Target, an archaeal head-tail adaptor protein: MFTSLLNKTGEVKRKVTVSSNSFNEQIFQWSTVTTIALALQPIKEELRYEVGGTTYVATNQGFCDFGVDIEPGDKLIVDSVEYLVLAVMNDGGRDHHYKLILSKV

Starting minibinder: NPSLYELQEMAIPAYLELKYLKENGKTKEAREKAKELLDLEIKLAERAESEEERRNAIKIIKDSIKEIKKLQ

The predicted pose of the binder on its target:
């Protein structure tokens, strides 16, 4: 068995609606979706991504298995550091792995 | 001469592609990818800065050699 080059563990959290208050306002909660194995690197180029109408500067990239349950807008917590998932890329459609574009929060 | 960052950026996707090739029964392609990965792991091991990193790098290399032998 290979010792994994995916040497980090990340908790994936997603914003979900849990109720509405008496003023018909939605109440949201960050809920854990899954835990994933990943590798994490600083990003060298200053890239900008839009999530939910806000522009973020990417600070890190990650690599993980194809098909894990992670989406843009999710939070990813690695070693107690919180990242916003800006993009999930599948290496030109080859479906071998995901490349994650992340912004440190 | 690639940096540590560049070596990691090449090695990690190669490792993940190797997993895919093995899982899909592509034994010849997996063997070739495993040899490519081994070369990158050796270069990464040359960059180890602590005793723990060095031990981990050596273990990764030994596991890769064993894998290449199994993929024959």
């Amino acid at each position: 068995m290979f010792t994994s080059l995916l040497n980090k563990t990340g908790e994936v959290k997603r914003k979900v609606t849990v109720s509405s208050n008496s003023f018909n306002e939605q109440i949201f909660q960050w809920s854990t979706v899954t835990t994933i194995a990943l590798a994490l690197q600083p990003i060298k180029e200053e890239l900008r991504y839009e999530v939910g109408g806000t522009t973020y500067v990417a600070t890190n990239q990650g690599f993980c298995d194809f098909g894990v349950d992670i989406e843009p807008g999710d939070k990813l917590i690695v070693d107690s550091v919180e990242y916003l998932v800006l993009a999930v890329m599948n290496d030109g459609g080859r479906d071998h792995h995901y490349k994650l574009i992340l912004s440190k929060v | 001469n690639p940096s540590l960052y560049e070596l990691q950026e090449m090695a990690i996707p190669a490792y993940l592609e190797l997993k895919y090739l093995k899982e899909n029964g592509k034994t010849k392609e997996a063997r070739e990818k495993a040899k490519e990965l081994l070369d990158l792991e050796i270069k990464l091991a040359e960059r180890a800065e602590s005793e723990e990193e060095r031990r981990n790098a050596i273990k990764i290399i030994k596991d890769s050699i064993k894998e290449i032998k199994k993929l024959q």

All structures and outcomes described here were computed predictions, and none was measured.

## Round 1: Glu67 to Val

Binder Glu67, which rested against target Phe2 from helix 3, was changed to Val. The predicted effect was positive, and the variant replaced the starting design as the reference, the best design so far. Val67 made no steady target contact, although binder Ile60 now reached target Leu5. Removing a charge from beside an aromatic ring may have helped.

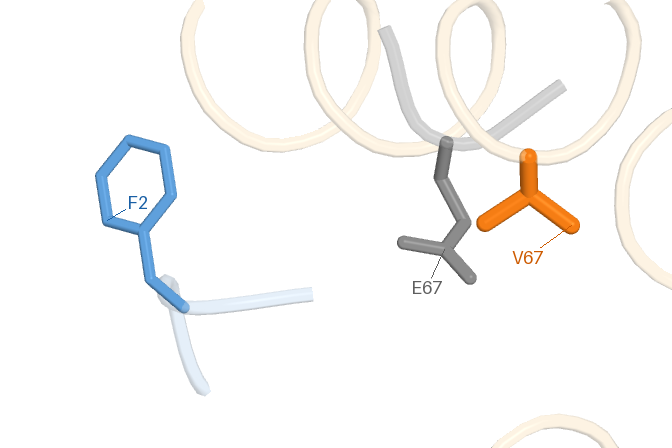
Binder Glu67 to Val near target Phe2, with the old side chain gray, the new one orange and the target's residues blue. Here and below, any dashes link polar atoms that lie close in one sampled model; the discussion ignores those that don't recur across predictions.

## Round 2: Glu41 to Gln

In helix 2, binder Glu41 only grazed target Leu5. With Gln in its place, the design was expected to be a stronger binder and became the reference. Gln41 stayed just as peripheral, but binder Leu18, Leu37 and Ile60 gathered around target Phe2. A neutral amide probably suited the edge of this nonpolar cluster better than a carboxylate, which is costly to draw out of water.

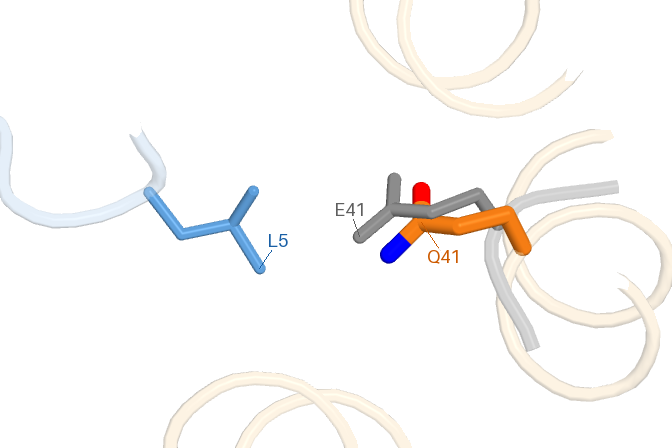
Binder Glu41 to Gln, with target Leu5.

## Round 3: Pro13 to Ile

Ile replaced binder Pro13, which lay in helix 1 against target Phe63. The substitution had a positive predicted effect and was kept. Ile13 touched both Phe63 and His97 of the target, and binder Glu9 also met Phe63, although binder Glu17 came near the like charge of target Asp91. Ile likely covered the aromatic patch more fully while supplying the helix with the backbone NH that proline lacks.

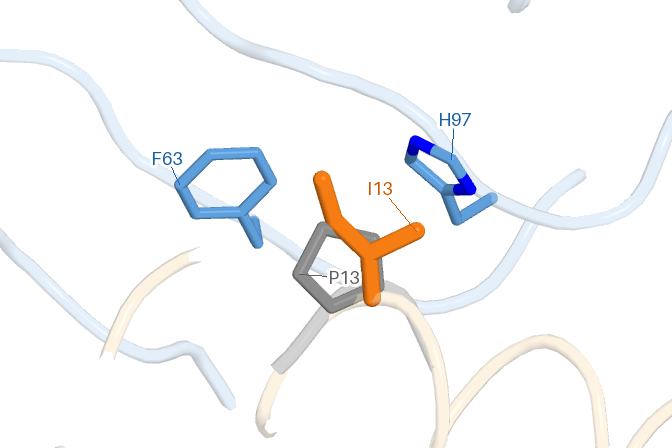
Binder Pro13 to Ile, with target Phe63 and His97.

## Round 4: Asp63 to Tyr

Binder Asp63, in helix 3, touched target Phe2 and hydrogen-bonded to the backbone and side chain of target Thr3. Changing it to Tyr gave a design expected to be a much weaker binder, so the reference stood. Tyr63 leaned on Thr3 without those bonds, and binder Tyr15, Leu18 and Leu37 lost Phe2. The bulky ring apparently could not hold the target's N-terminal segment as the small carboxylate had.

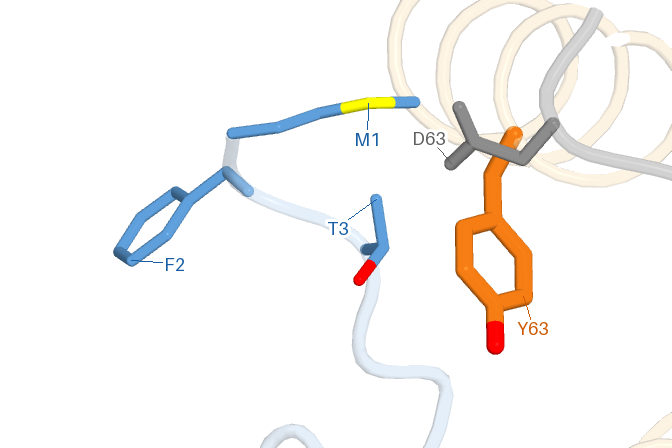
Binder Asp63 to Tyr, with target Met1, Phe2 and Thr3.

## Round 5: Tyr15 to Leu

Leu was substituted for binder Tyr15, a helix 1 residue that contacted target Phe2, Ser4, Leu5 and Leu6 and hydrogen-bonded to Ser4. The predicted effect was strongly negative, and Tyr stayed. Leu15 retained only Phe2 and Leu5, while binder Asp63 lost its bond to the target Thr3 backbone. In this reference, the link to Ser4 probably helped position the whole segment.

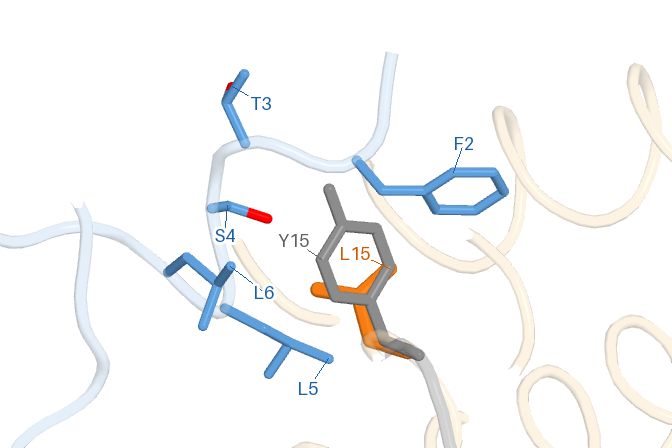
Binder Tyr15 to Leu, with target Phe2 through Leu6.

## Round 6: Ala11 to Leu

Binder Ala11, in helix 1, made only glancing contact with target Leu5 and was enlarged to Leu. Expected to be a much weaker binder, the variant was dropped. Leu11 did engage Leu5, but binder Ile60 lost target Phe2, Thr3 and Leu5. The added bulk seemed to have shifted the target's N-terminal segment, gaining local contact at the expense of an existing fit.

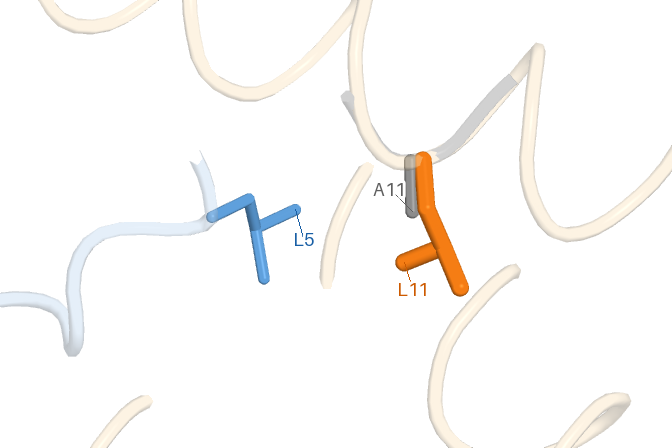
Binder Ala11 to Leu, with target Leu5.

## Round 7: Tyr15 to Arg

Binder Tyr15, still bonded to target Ser4 and set among Phe2, Leu5 and Leu6, was next changed to Arg. A large negative effect was predicted, leaving the reference in place. Arg15 touched only Leu5, and binder Leu18, Ile60 and Asp63 all parted from target Phe2. A flexible, charged side chain was presumably a poor match for these largely hydrophobic neighbors.

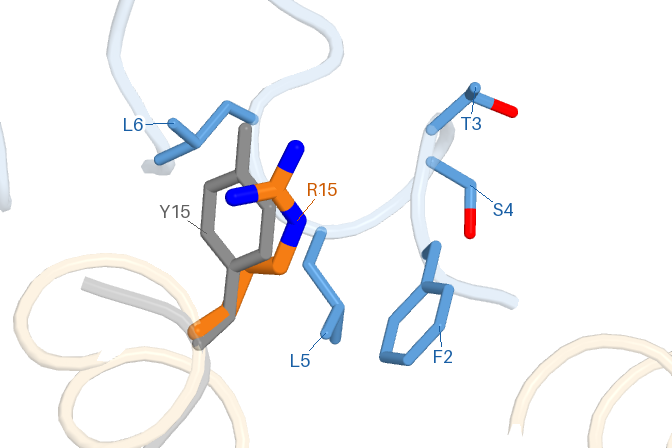
Binder Tyr15 to Arg, with target Phe2 through Leu6.

## Round 8: Leu16 to Phe

From helix 1, binder Leu16 nestled among target Leu6, Phe63, Cys64, Asp65 and His97. The Phe variant was expected to be a far weaker binder and was not kept. Its ring reached target His96 but left Phe63, and binder Tyr5 lost its hydrogen bonds to target Pro42 and Gln61. The site may have been too tight for Phe, displacing the helix enough to disturb its far end.

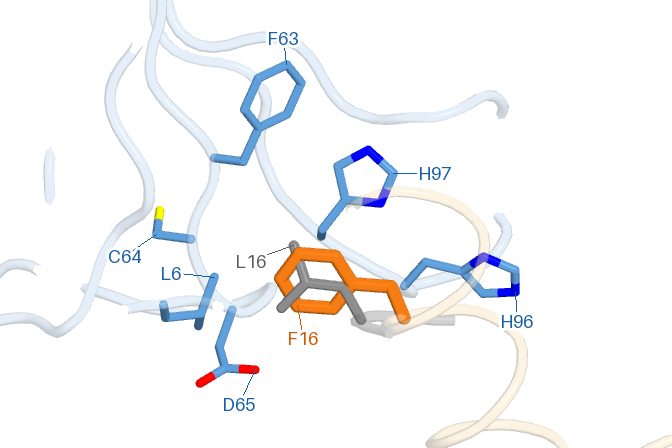
Binder Leu16 to Phe, with target Leu6, Phe63, Cys64, Asp65, His96 and His97.

## Round 9: Ala11 to Met

Met was tried in place of binder Ala11, at the fringe of target Leu5. The predicted effect was negative, though less so than with Leu, and Ala remained. Met11 hardly reached Leu5, yet binder Ile60 again lost target Phe2, Thr3 and Leu5. The repeated pattern suggested limited room, with flexible Met perhaps easier to accommodate than branched Leu.

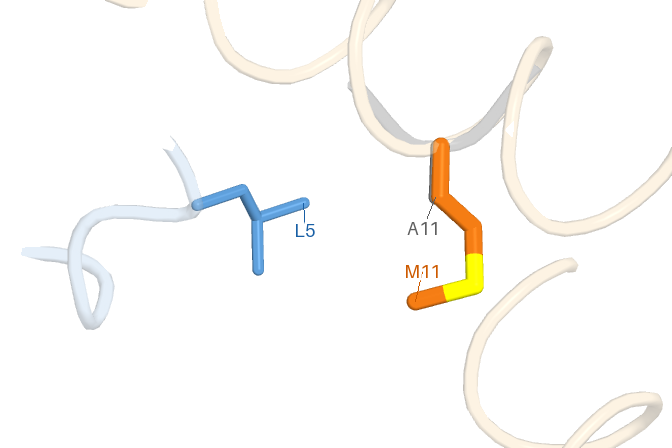
Binder Ala11 to Met, with target Leu5.

## Round 10: Asp63 to Val

Binder Asp63, the neighbor of target Phe2 and hydrogen-bond partner of Thr3, was replaced by Val. This design was expected to be a much weaker binder and was set aside. Val63 kept Phe2 but lost Thr3, and binder Leu37 and Ile60 no longer touched Phe2. Since small Val and large Tyr both fared badly, the missing carboxylate was a likelier cause than size.

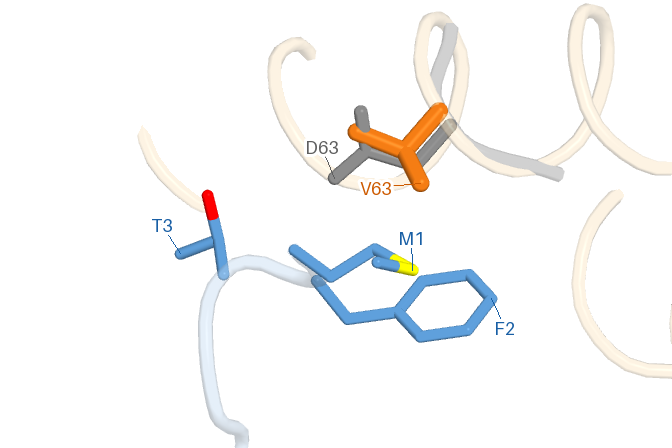
Binder Asp63 to Val, with target Met1, Phe2 and Thr3.

## Round 11: Ile60 to Asn

In helix 3, binder Ile60 lay against target Phe2, Thr3 and Leu5. Its substitution by Asn had a positive predicted effect and gave a new reference. Asn60 stayed on Phe2 and hydrogen-bonded to target Ser4, which binder Tyr15 released. Binder Asn56 also met Ser4, while binder Asp63 reached target Met1 and bonded to the Phe2 backbone. The amide appeared to favor a different seating of this partly polar segment along helix 3.

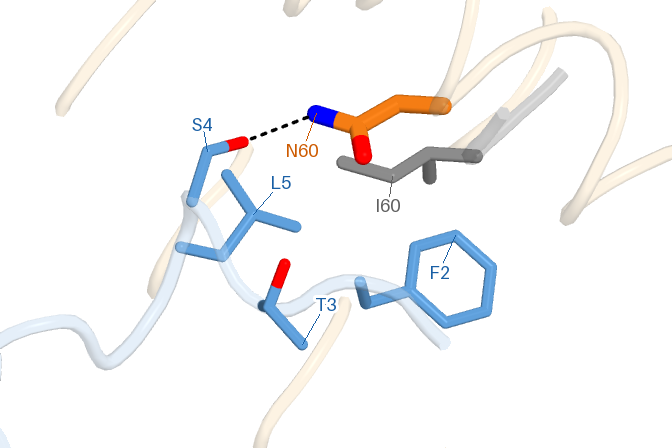
Binder Ile60 to Asn, with target Phe2, Thr3, Ser4 and Leu5.

## Round 12: Lys59 to Phe

Phe replaced binder Lys59, a helix 3 residue that merely brushed target Met1, Phe2 and Thr3. The result was expected to be a weaker binder, so Lys was retained. Phe59 settled against Thr3, and binder Asn60 traded its bond to target Ser4 for one to the Thr3 backbone. The new contact probably did not repay the disturbance to the existing polar arrangement.

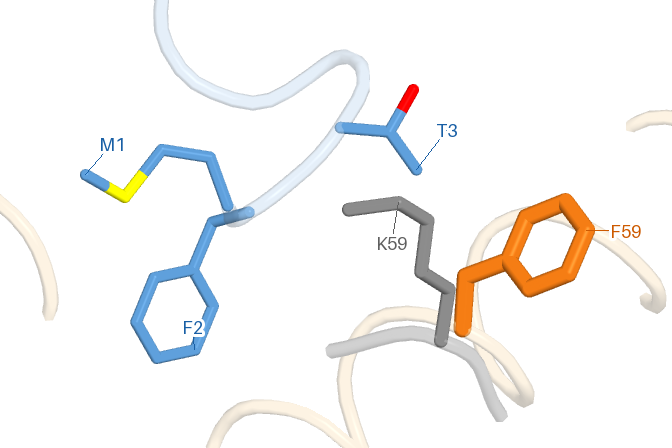
Binder Lys59 to Phe, with target Met1, Phe2 and Thr3.

## Round 13: Tyr15 to Leu

Binder Tyr15 to Leu was repeated in the reference carrying Asn60, where the ring touched target Phe2, Leu5 and Leu6. The predicted effect was about neutral, and the reference kept Tyr. Leu15 preserved those same contacts. With Asn60 now bonding to target Ser4, position 15 seemingly needed only to supply a well-fitting nonpolar surface, which would explain the contrast with round 5.

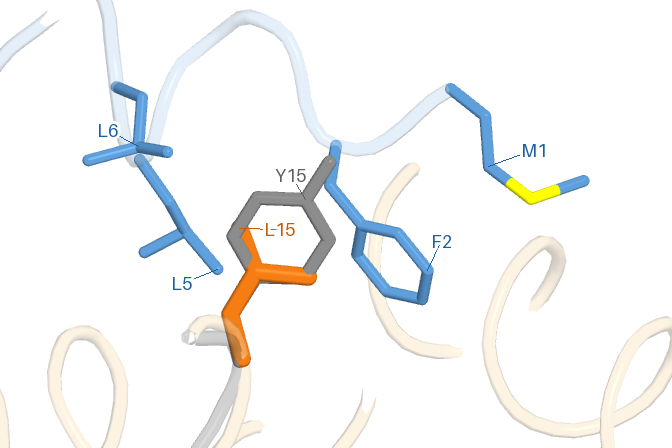
Binder Tyr15 to Leu, with target Met1, Phe2, Leu5 and Leu6.

## Round 14: Lys19 to Arg and Tyr20 to Trp

Two substitutions came together in binder helix 1, Lys19 to Arg and Tyr20 to Trp. Lys19 had formed a salt bridge with target Asp65, and Tyr20 had rested on target His96. The pair was expected to make a stronger binder, and both were carried forward.

Arg19 kept the salt bridge and added contact with target Leu6. Trp20 stayed against His96 and hydrogen-bonded to the backbone of target Asp95. Each preserved an interaction while adding another, a plausible source of the gain, but neither was tested alone.

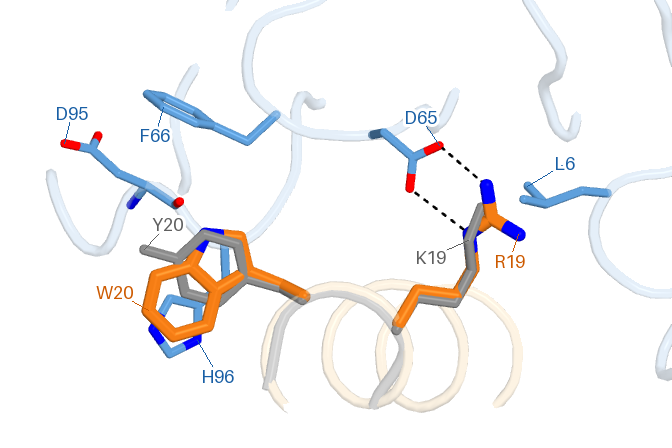
Binder Lys19 to Arg and Tyr20 to Trp, with target Leu6, Asp65, Phe66, Asp95 and His96.

## Round 15: Tyr15 to Trp and Asn60 to Ile

Binder Tyr15, touching target Phe2, Leu5 and Leu6, became Trp, while binder Asn60, touching Phe2 and Leu5 and bonded to target Ser4, reverted to Ile. Their joint predicted effect was strongly negative, and neither was kept.

Trp15 spread from Phe2 to Leu6 and bonded to the target Thr3 backbone. However, Ile60 could not bond to Ser4, binder Ile13 lost target His97, and binder Leu16 lost target Cys64 and Asp65. Crowding by the larger ring, loss of the amide, or both could have been responsible.

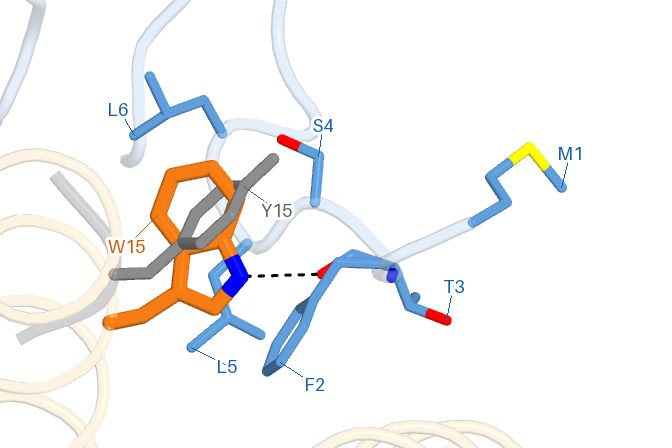
Binder Tyr15 to Trp, with target Met1 through Leu6.

## Round 16: Glu9 to Leu

Binder Glu9, which lay against target Phe63 from helix 1, was changed to Leu. The variant was expected to be a much weaker binder and was discarded. Leu9 still touched Phe63, while binder Tyr5 lost contact with target Gln41 and binder Lys66 with target Met1. These modest changes did not readily explain so large an effect.

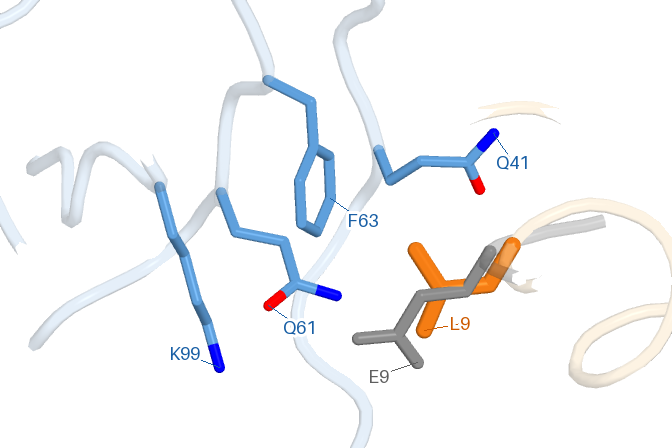
Binder Glu9 to Leu, with target Gln41, Gln61, Phe63 and Lys99.

## What the predictions favored

The best design was the reference from round 14, carrying Pro13 to Ile, Lys19 to Arg, Tyr20 to Trp, Glu41 to Gln, Ile60 to Asn and Glu67 to Val. It was expected to be a much stronger binder than the starting design, and its interface was modelled with confidence.

Final sequence: NPSLYELQEMAIIAYLELRWLKENGKTKEAREKAKELLDLQIKLAERAESEEERRNAIKNIKDSIKVIKKLQ

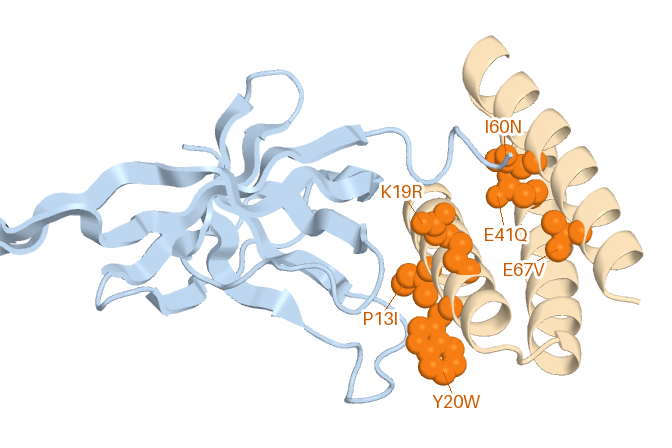
The final complex, with the target pale blue, the binder pale orange and the side chains that differ from the start as orange spheres.

Along binder helix 1, the predictions favored aliphatic side chains at Ile12, Ile13 and Leu16, covering the patch around target Phe63 and His97. Residues capable of polar bonds flanked this center. At one end, binder Tyr5 bonded to target Pro42 and Gln61, though neither it nor Ile12 was varied. At the other, binder Arg19 and Trp20, favored as a pair, offered a positive charge to target Asp65 and an aromatic hydrogen-bond donor to the Asp95 and His96 loop.

The target's N-terminal segment was best served by mixed chemistry: nonpolar surface from binder Tyr15, Leu37 and Val67 around target Phe2, and compact polar groups at binder Asn60 and Asp63 for target Ser4 and the nearby backbone. Neutral residues were preferred to Glu at binder positions 41 and 67.

The predictions disfavored added bulk at binder Ala11 and Leu16, Phe at position 59, Arg at position 15, and loss of the carboxylate at Asp63 or Glu9. Leu at position 15 was tolerated only once Asn60 was present, so the value of a side chain depended on what its neighbors already supplied.